The surface that the binder covered on its target, a DUF3788 family protein from Planctomycetota, had three parts: an extended stretch near the N terminus, a helix with exposed leucines, and the face of a β-sheet edged by arginines. The binder was a 69-residue minibinder with four strands and a helix. Both the structures and the verdicts on binding described here came from computation, not measurement.

Target sequence: MTSTTPNNAAPSGAPQATAPANKDGSTVNQLDALLREHERHATQAGAARSASDPAAQFRSRFPAELTPVLEETAEKYCDRGIDVRWNTSTLLSGGRELSFELEFEGQRLILKGMLARDVIAFQEIWSRGNSPGEVRSGSMLRLRAVTPDVLREFLCGQIAALVKAVMRDKHLAPKARP

Starting binder: MDEVVLRLESDDGLPLELYIVDDGDVIVARLSVRGDPRLSVVPFPKNREELRERFERALEELRRRLRRR

Computed backbone of the complex, before any changes:
């Protein structure tokens, strides 16, 4: 079974810059040089923006279109011992953040979303027991593309990843204490 | 403010793409190997020093995902 997390923030039409082939620095030095060049060009650009606001549109439709998916998901997995929670209060108050929290058999996966322009980028925080959370990279999605079906598929994939992580830990734990 | 795709090469020869979305207040980015669906997303802070640190962590995470087959 393949658990697929949607990642539909395609860089369509975005400008591209390539590090010169003869650069001898580390990857980080390449990044730094390219970012310095990008910052100079961005400073020269005008700041005019249209009245359209993808984040505002996303906020406006979230309660009617997306909250029911969260409720549906929580109800679907409740009898399997999977706890699904969310916090959208900051998002709906005009902020940039939301979170989904998934918990199964002592393991927790928190998906923290940050909105920027017309995308949302997720960070994964994995924790178990009393351990500090481990931060991992998650997905990046276009806000307009986050439909009820896409959100459902996203959450289902994350739940599958959580269950898989729990099963992996059970395998290792019996080895450690026979 | 802007979005951009940066093309880089890792020290071990991976052809990388870094897709950056900057809206003036925050920066978010996605690091990938060109042509490979395995991804590492870098939620960026507002300053360059933290960007470098998070990029290094994202690259290491991407390498771990590539080794997991």
């Amino acid at each position: 079974m393949t658990s697929t997390t949607p990642n539909n923030a395609a860089p369509s039409g975005a400008p591209q810059a390539t590090a010169p082939a003869n650069k001898d620095g580390s990857t980080v030095n390449q990044l730094d040089a390219l970012l310095r060049e990008h910052e100079r060009h961005a400073t020269q650009a005008g700041a005019a923006r249209s009245a359209s606001d993808p984040a505002a549109q996303f906020r406006s439709r979230f309660p009617a279109e997306l909250t029911p998916v969260l409720e549906e998901t929580a109800e679907k997995y409740c009898d399997r011992g999977i706890d699904v929670r969310w916090n959208t209060s900051t998002l709906l108050s005009g902020g940039r953040e939301l979170s989904f929290e998934l918990e199964f058999e002592g393991q927790r996966l928190i998906l923290k979303g940050m909105l920027a322009r017309d995308v949302i980028a997720f960070q994964e925080i994995w924790s178990r027991g009393n351990s500090p959370g481990e931060v991992r990279s998650g997905s990046m999605l276009r806000l307009r593309a986050v439909t009820p079906d896409v959100l459902r598929e996203f959450l289902c994939g994350q739940i599958a990843a959580l269950v898989k992580a729990v099963m992996r830990d059970k395998h290792l734990a019996p080895k450690a204490r026979p | 403010m802007d979005e951009v795709v940066l093309r880089l090469e890792s020290d071990d020869g991976l052809p990388l793409e870094l897709y950056i979305v900057d809206d003036g207040d925050v920066i978010v980015a996605r690091l990938s190997v060109r042509g490979d669906p395995r991804l590492s997303v870098v939620p960026f802070p507002k300053n360059r020093e933290e960007l470098r640190e998070r990029f290094e962590r994202a690259l290491e995470e991407l390498r771990r995902r590539l080794r997991r087959r």

The binder's first strand paired with the backbone of target P15, A17 and A19 and lay against target L31, L34 and H38, while binder D11 hydrogen-bonded to target T27. Binder Y19, V21, V26 and V28 covered the sheet around target M114, A116 and M140, with binder D23 and D25 forming salt bridges to target R96. The binder's helix also rested against the target's helix. Each variant was compared with the template, the leading design at that point, and mutations always refer to the binder.

The first variant, V4F with E9T, was favored by the calculation. In the first strand, valine had contacted only target H38, whereas phenylalanine also reached P15 and L35, plausibly filling the space between the target's extended stretch and helix. Binder T9 kept a backbone hydrogen bond to target Q30 but lost the one to T27. Neither mutation was tested alone, and both entered the template.

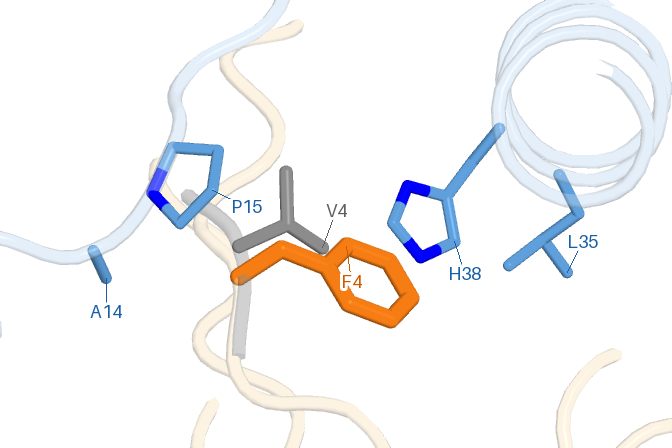
V4F is shown near target A14, P15, L35 and H38, with the old side chain gray, the new one orange and target residues blue. Here and below, any dashes link polar atoms that lie close in one sampled model; the text counts only contacts that most of the models share.

R48Y with R65Q, both in the binder's helix, was disfavored. Tyrosine contacted target L35 but gave up the arginine's salt bridge to E39, and binder F4 lost its own hold on L35. Position 65 lost only a faint contact with target S137. Charge pairing may have suited position 48 better than another ring.

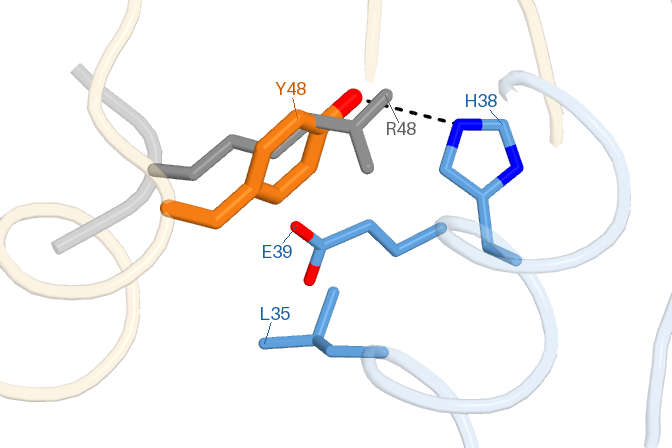
R48Y is drawn with target L35, H38 and E39.

The calculation also disfavored R7I with V42H. Isoleucine preserved the first strand's pairing with target A17 and A19, but could not replace the arginine's hydrogen bond to Q16. In the fourth strand, histidine made hydrogen bonds to target S137 and G138, while binder Y19, V26 and V28 each lost some contact with the target. New bonds evidently did not guarantee a better predicted interface.

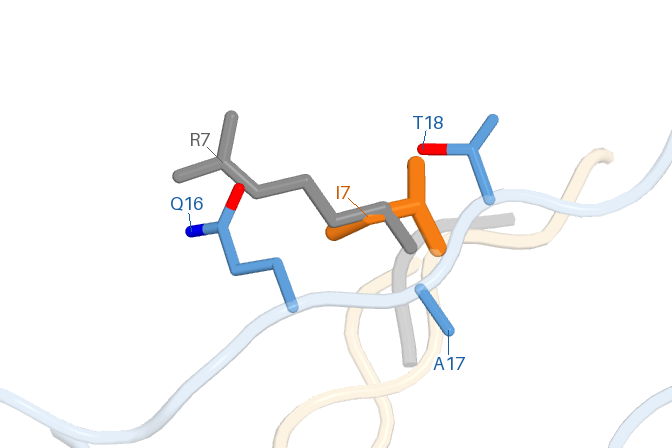
R7I appears beside target Q16, A17 and T18.

Pairing V5A with F55Y gave a disfavored variant. Binder V5 had nestled against target P11 and Q16 and paired with the backbone of P15 and A17; alanine held none of these steadily. Valine suits strands better than alanine, which could explain why even backbone bonds disappeared. In the binder's helix, Y55 kept the phenylalanine's contacts with target T27 and L31.

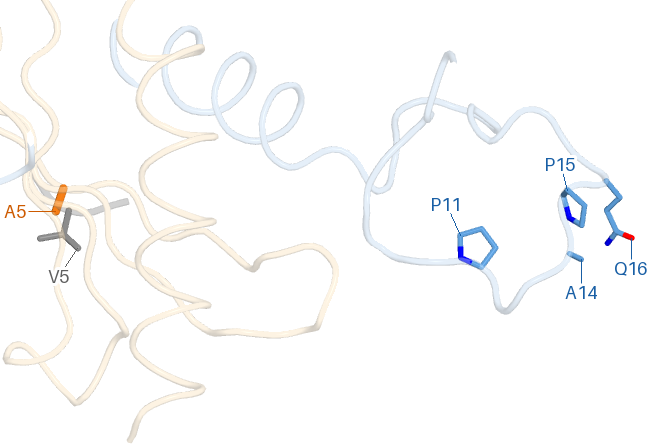
V5A is shown among target P11, A14, P15 and Q16.

L59N and E61Q were disfavored together. Replacing the helix leucine with polar asparagine weakened its contact with target T27, and binder F4 and L8 lost contact with target L35 and L31, respectively. Position 61 merely shifted from grazing target R136 to grazing V135. Looser packing along the target's helix was a plausible cost.

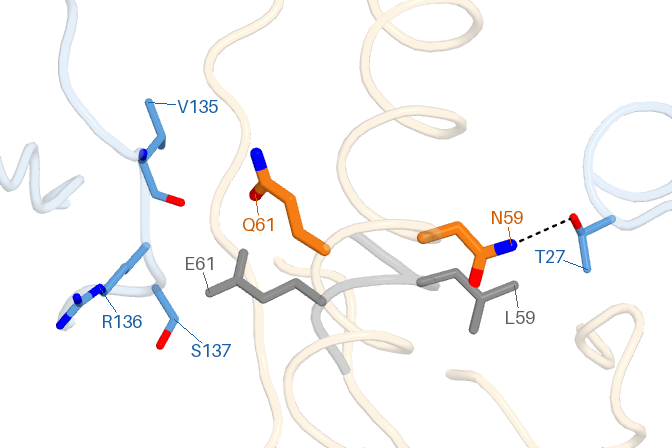
E61Q and L59N are drawn with target T27, V135, R136 and S137.

Next came E17S with V26I, which the calculation disfavored. Serine lost a marginal second-strand contact with target P11, and the loop isoleucine met the same target residues as valine: R96, M114 and A116. Elsewhere, binder D2 lost its hydrogen bond to target H38, and binder R48 approached the like-charged target R36. The mutated residues' own contacts explained little.

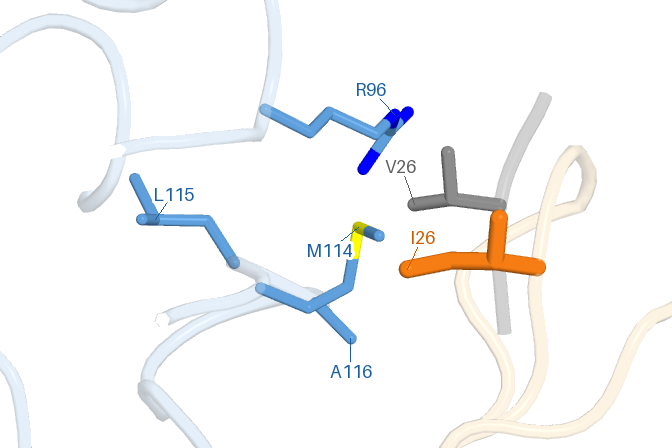
V26I sits beside target R96, M114, L115 and A116.

The double alanine variant S10A with L59A was disfavored. Position 10, in the first strand, only brushed target T27 before and after, but shortening binder L59 removed its steady contact with that threonine. As with L59N, this suggested that a substantial nonpolar side chain was useful there.

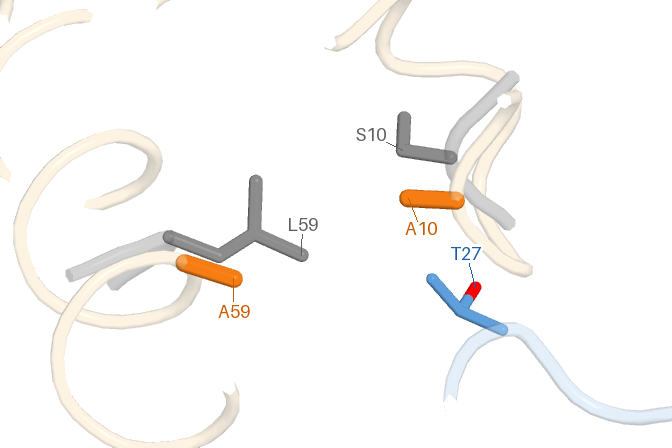
S10A and L59A are shown with target T27.

For D11S with V28T, the calculation again favored the template. Serine kept the binder loop's backbone hydrogen bond to target T27 but lost the aspartate's side-chain bonds, which had suited the exposed polar groups at the start of the target's helix. In the third strand, threonine still met target M114 and A121 but no longer A116 or M140, and it brought a hydroxyl to a nonpolar patch. Either change could have been responsible.

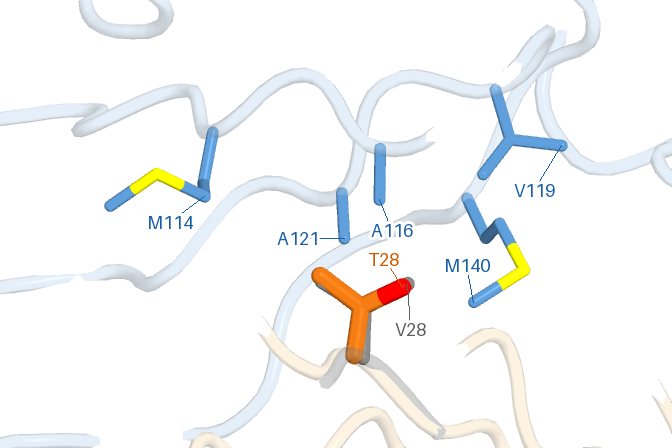
V28T is drawn against target M114, A116, V119, A121 and M140.

D2G combined with E61R was disfavored. Glycine removed the side chain that had leaned on and hydrogen-bonded to target H38, and binder L6 lost contact with target L35. The new helix arginine found no steady partner, where glutamate had only skimmed target R136. Added flexibility at the start of the first strand may have loosened its fit.

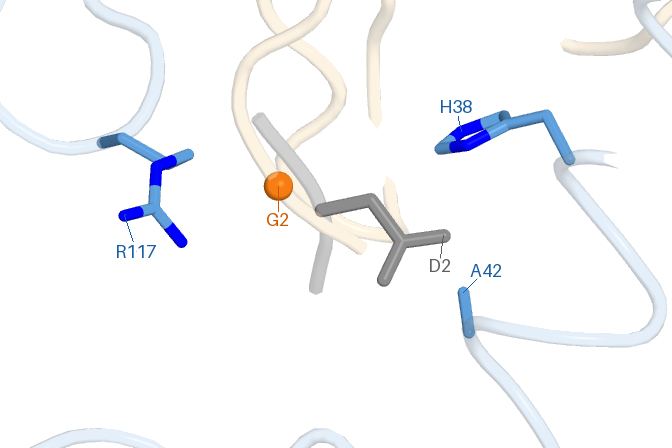
D2G is shown near target H38, A42 and R117.

The calculation strongly disfavored L6A with D23A. In the first strand, alanine still reached target L34 but not L35, and binder F4 and L8 also lost leucine contacts. In the loop, removing D23 eliminated its salt bridge to target R96 and its hydrogen bond to the backbone of R117. Nonpolar packing and charge pairing suffered together, so their costs could not be separated.

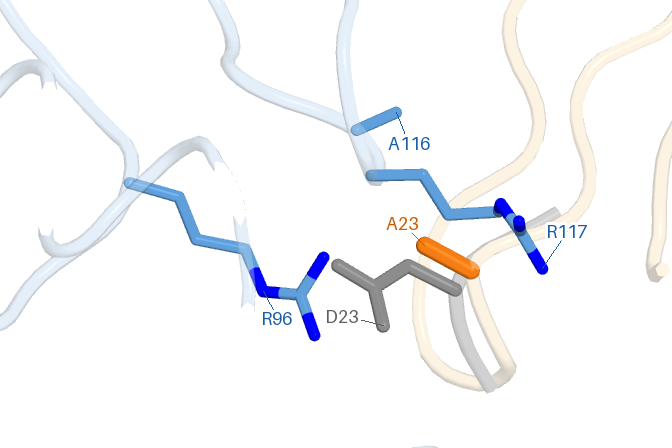
D23A appears with target R96, A116 and R117.

D2V with D11N was also strongly disfavored. Valine lay against target H38 and A42 but could not hydrogen-bond to the histidine. Asparagine retained the aspartate's bonds to target T27 and added contact with G25, while binder E3, V5 and L8 each lost a contact. These changes hardly explained so large an effect, although a negative charge at position 11 might matter, since the N-terminal end of a helix often welcomes one.

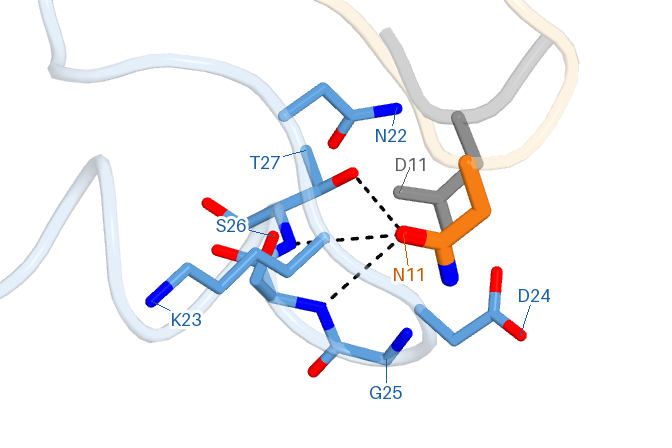
D11N is drawn beside the target stretch from N22 to T27.

With D11K and A29I, the variant was heavily disfavored, and no reliable binding arrangement was predicted. Lysine reversed the charge that had faced target T27. Isoleucine enlarged a third-strand residue that had scarcely met target M140, and might have disturbed the binder's own packing. Both explanations remained conjecture without a trustworthy complex.

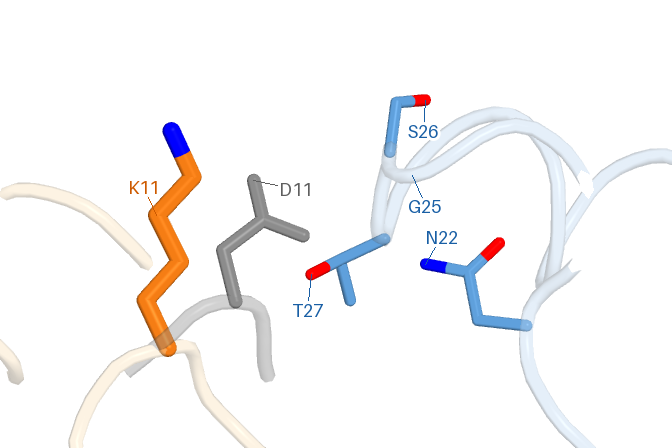
D11K is shown with target N22, G25, S26 and T27, with the variant superimposed on the template's pose.

P43F with E56P was favored by the calculation. Phenylalanine in the fourth strand made only a glancing contact with target Q123, where proline had made no steady one, and the new helix proline had less contact with target V28 than glutamate had. Elsewhere, binder T9 and R30 gained hydrogen bonds to target T27 and N8, respectively. The direct contacts did not explain the gain, especially as proline usually strains a helix. Both mutations joined the template.

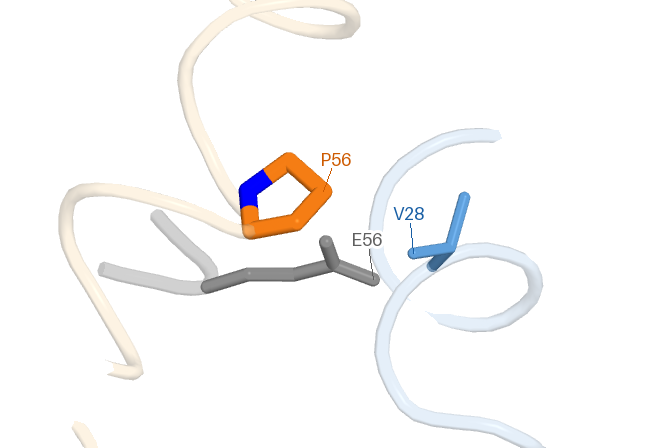
E56P is drawn next to target V28.

The second-strand pair L16V and Y19T was disfavored. Binder Y19 had spanned target P11 and M140, but threonine only grazed M140, and position 16 lost a faint contact with target T27. Binder F4 and V5 also loosened from the target's extended stretch, while binder D11 came near the like-charged target D24. The large ring may have helped hold that stretch alongside the sheet.

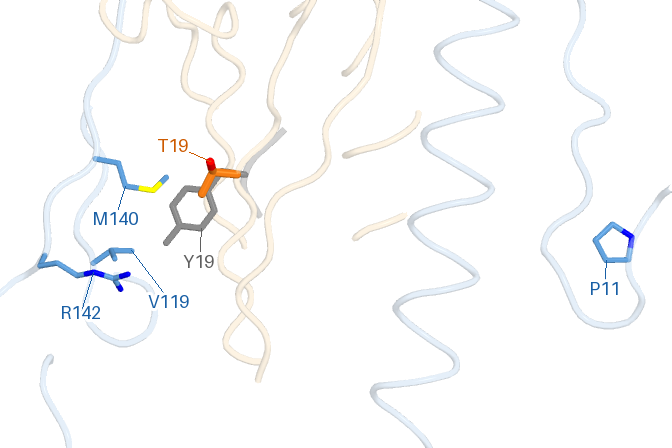
Y19T is shown among target P11, V119, M140 and R142.

S10D with L18K was strongly disfavored and yielded no dependable model of the complex. The original strand residues had only brushed target T27 and L31, respectively. Both mutations introduced charge, and lysine may have been poorly accommodated between the binder's core and the target's leucines.

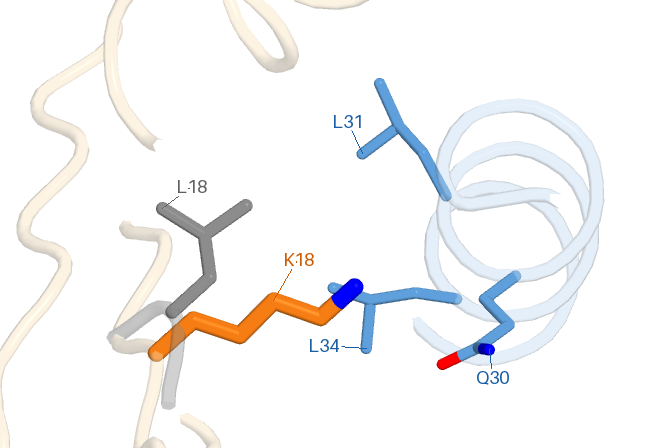
L18K is drawn with target Q30, L31 and L34.

The calculation weighed heavily against D23N with L59F, again leaving the binding arrangement uncertain. Asparagine removed the charge that had paired with target R96, and phenylalanine added bulk where leucine had met target T27. The result echoed the D23A variant, although each carried a second mutation.

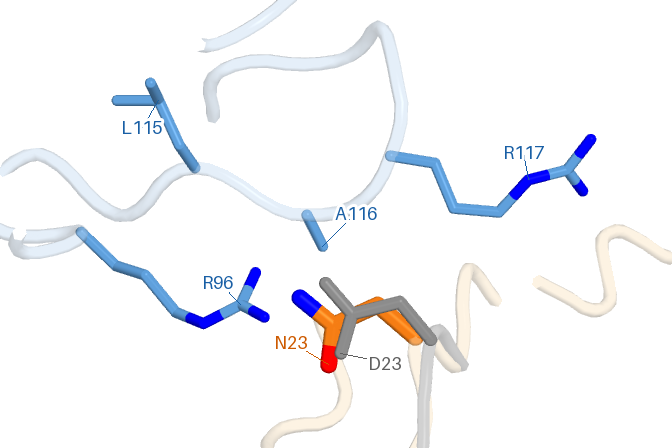
D23N is shown with target R96, L115, A116 and R117, with the variant overlaid on the template's pose.

Combining L8Y with L59F gave a disfavored variant. Tyrosine kept the first-strand leucine's contacts with target Q30, L31 and L34 and hydrogen-bonded to the backbone of T27. However, binder F4 and V5 lost contact with target P15, perhaps because the added bulk shifted the strand. Binder F59 still met target T27, so L59F did not by itself prevent a plausible complex, which pointed toward D23N in the preceding variant.

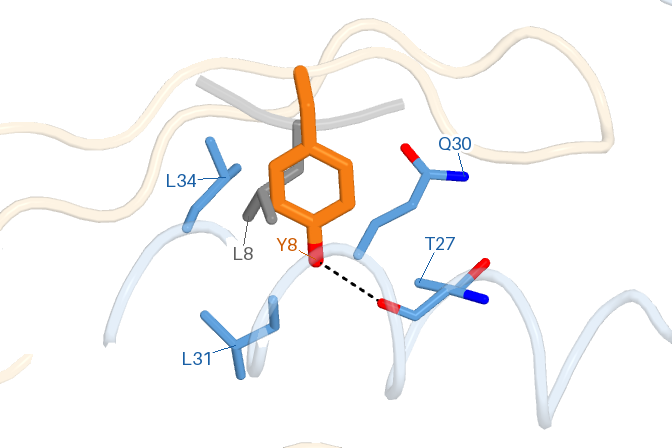
L8Y appears with target T27, Q30, L31 and L34, with the earlier binder superimposed on the new pose.

V28A with E61R was strongly favored by the calculation. Alanine only lightly met target A116, A121 and M140, where valine had fitted closely and also reached M114. Arginine lay against target V135 and removed a like-charge encounter with E134. In the fourth strand, binder S40 gained hydrogen bonds to target N8 and G138, and binder V42 reached target Q123. A smaller residue at 28 may have let that strand settle closer, a space that threonine would not have freed. E61R had been disfavored alongside D2G on an earlier template, so neither mutation could take sole credit. Both were kept.

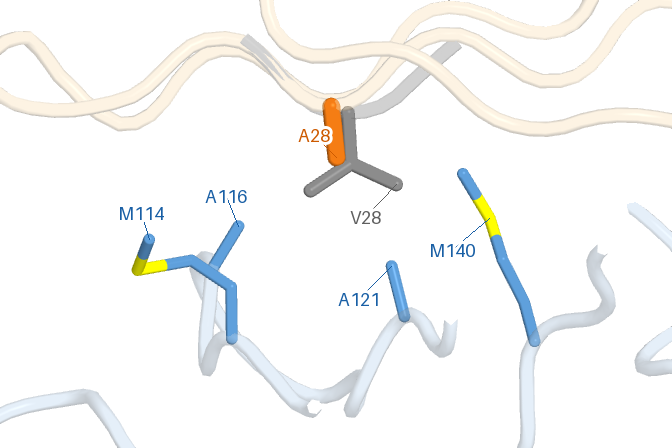
V28A is drawn facing target M114, A116, A121 and M140.

That variant was the best overall, carrying V4F, E9T, V28A, P43F, E56P and E61R. It was strongly favored over the starting binder, and its interface was predicted with confidence.

Final binder: MDEFVLRLTSDDGLPLELYIVDDGDVIAARLSVRGDPRLSVVFFPKNREELRERFPRALERLRRRLRRR

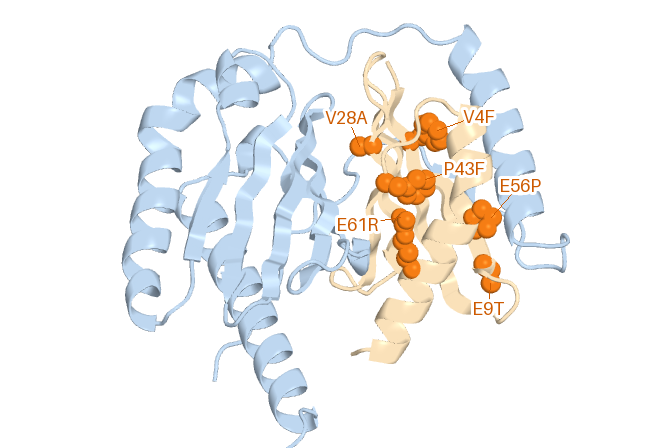
The whole final complex is shown with the target pale blue, the binder pale orange and side chains that differ from the start as orange spheres.

Since mutations came in pairs, the preferences at single positions remained inferences. The predictions favored a first strand paired with target P15 to A19, with an aromatic residue at binder position 4, valine at 5, and leucines at 6 and 8 against the target's helix. Binder L51, F55 and L59 offered that helix further nonpolar cover. Around this packing, the favored designs kept aspartates at binder positions 2, 11 and 23, facing target H38, T27 and R96, and arginines at 7 and 48, facing target Q16 and E39.

Over the target's sheet, the predictions favored a large ring at binder position 19, and a small side chain at 28 together with arginine at 61, leaving binder S40, V42 and F44 close to the target. They argued against neutralizing or reversing the charges of binder D11 and D23, trimming the first strand's nonpolar residues, introducing charge at binder positions 10 and 18 together, or adding bulk that gained a local contact while loosening the strand pairing.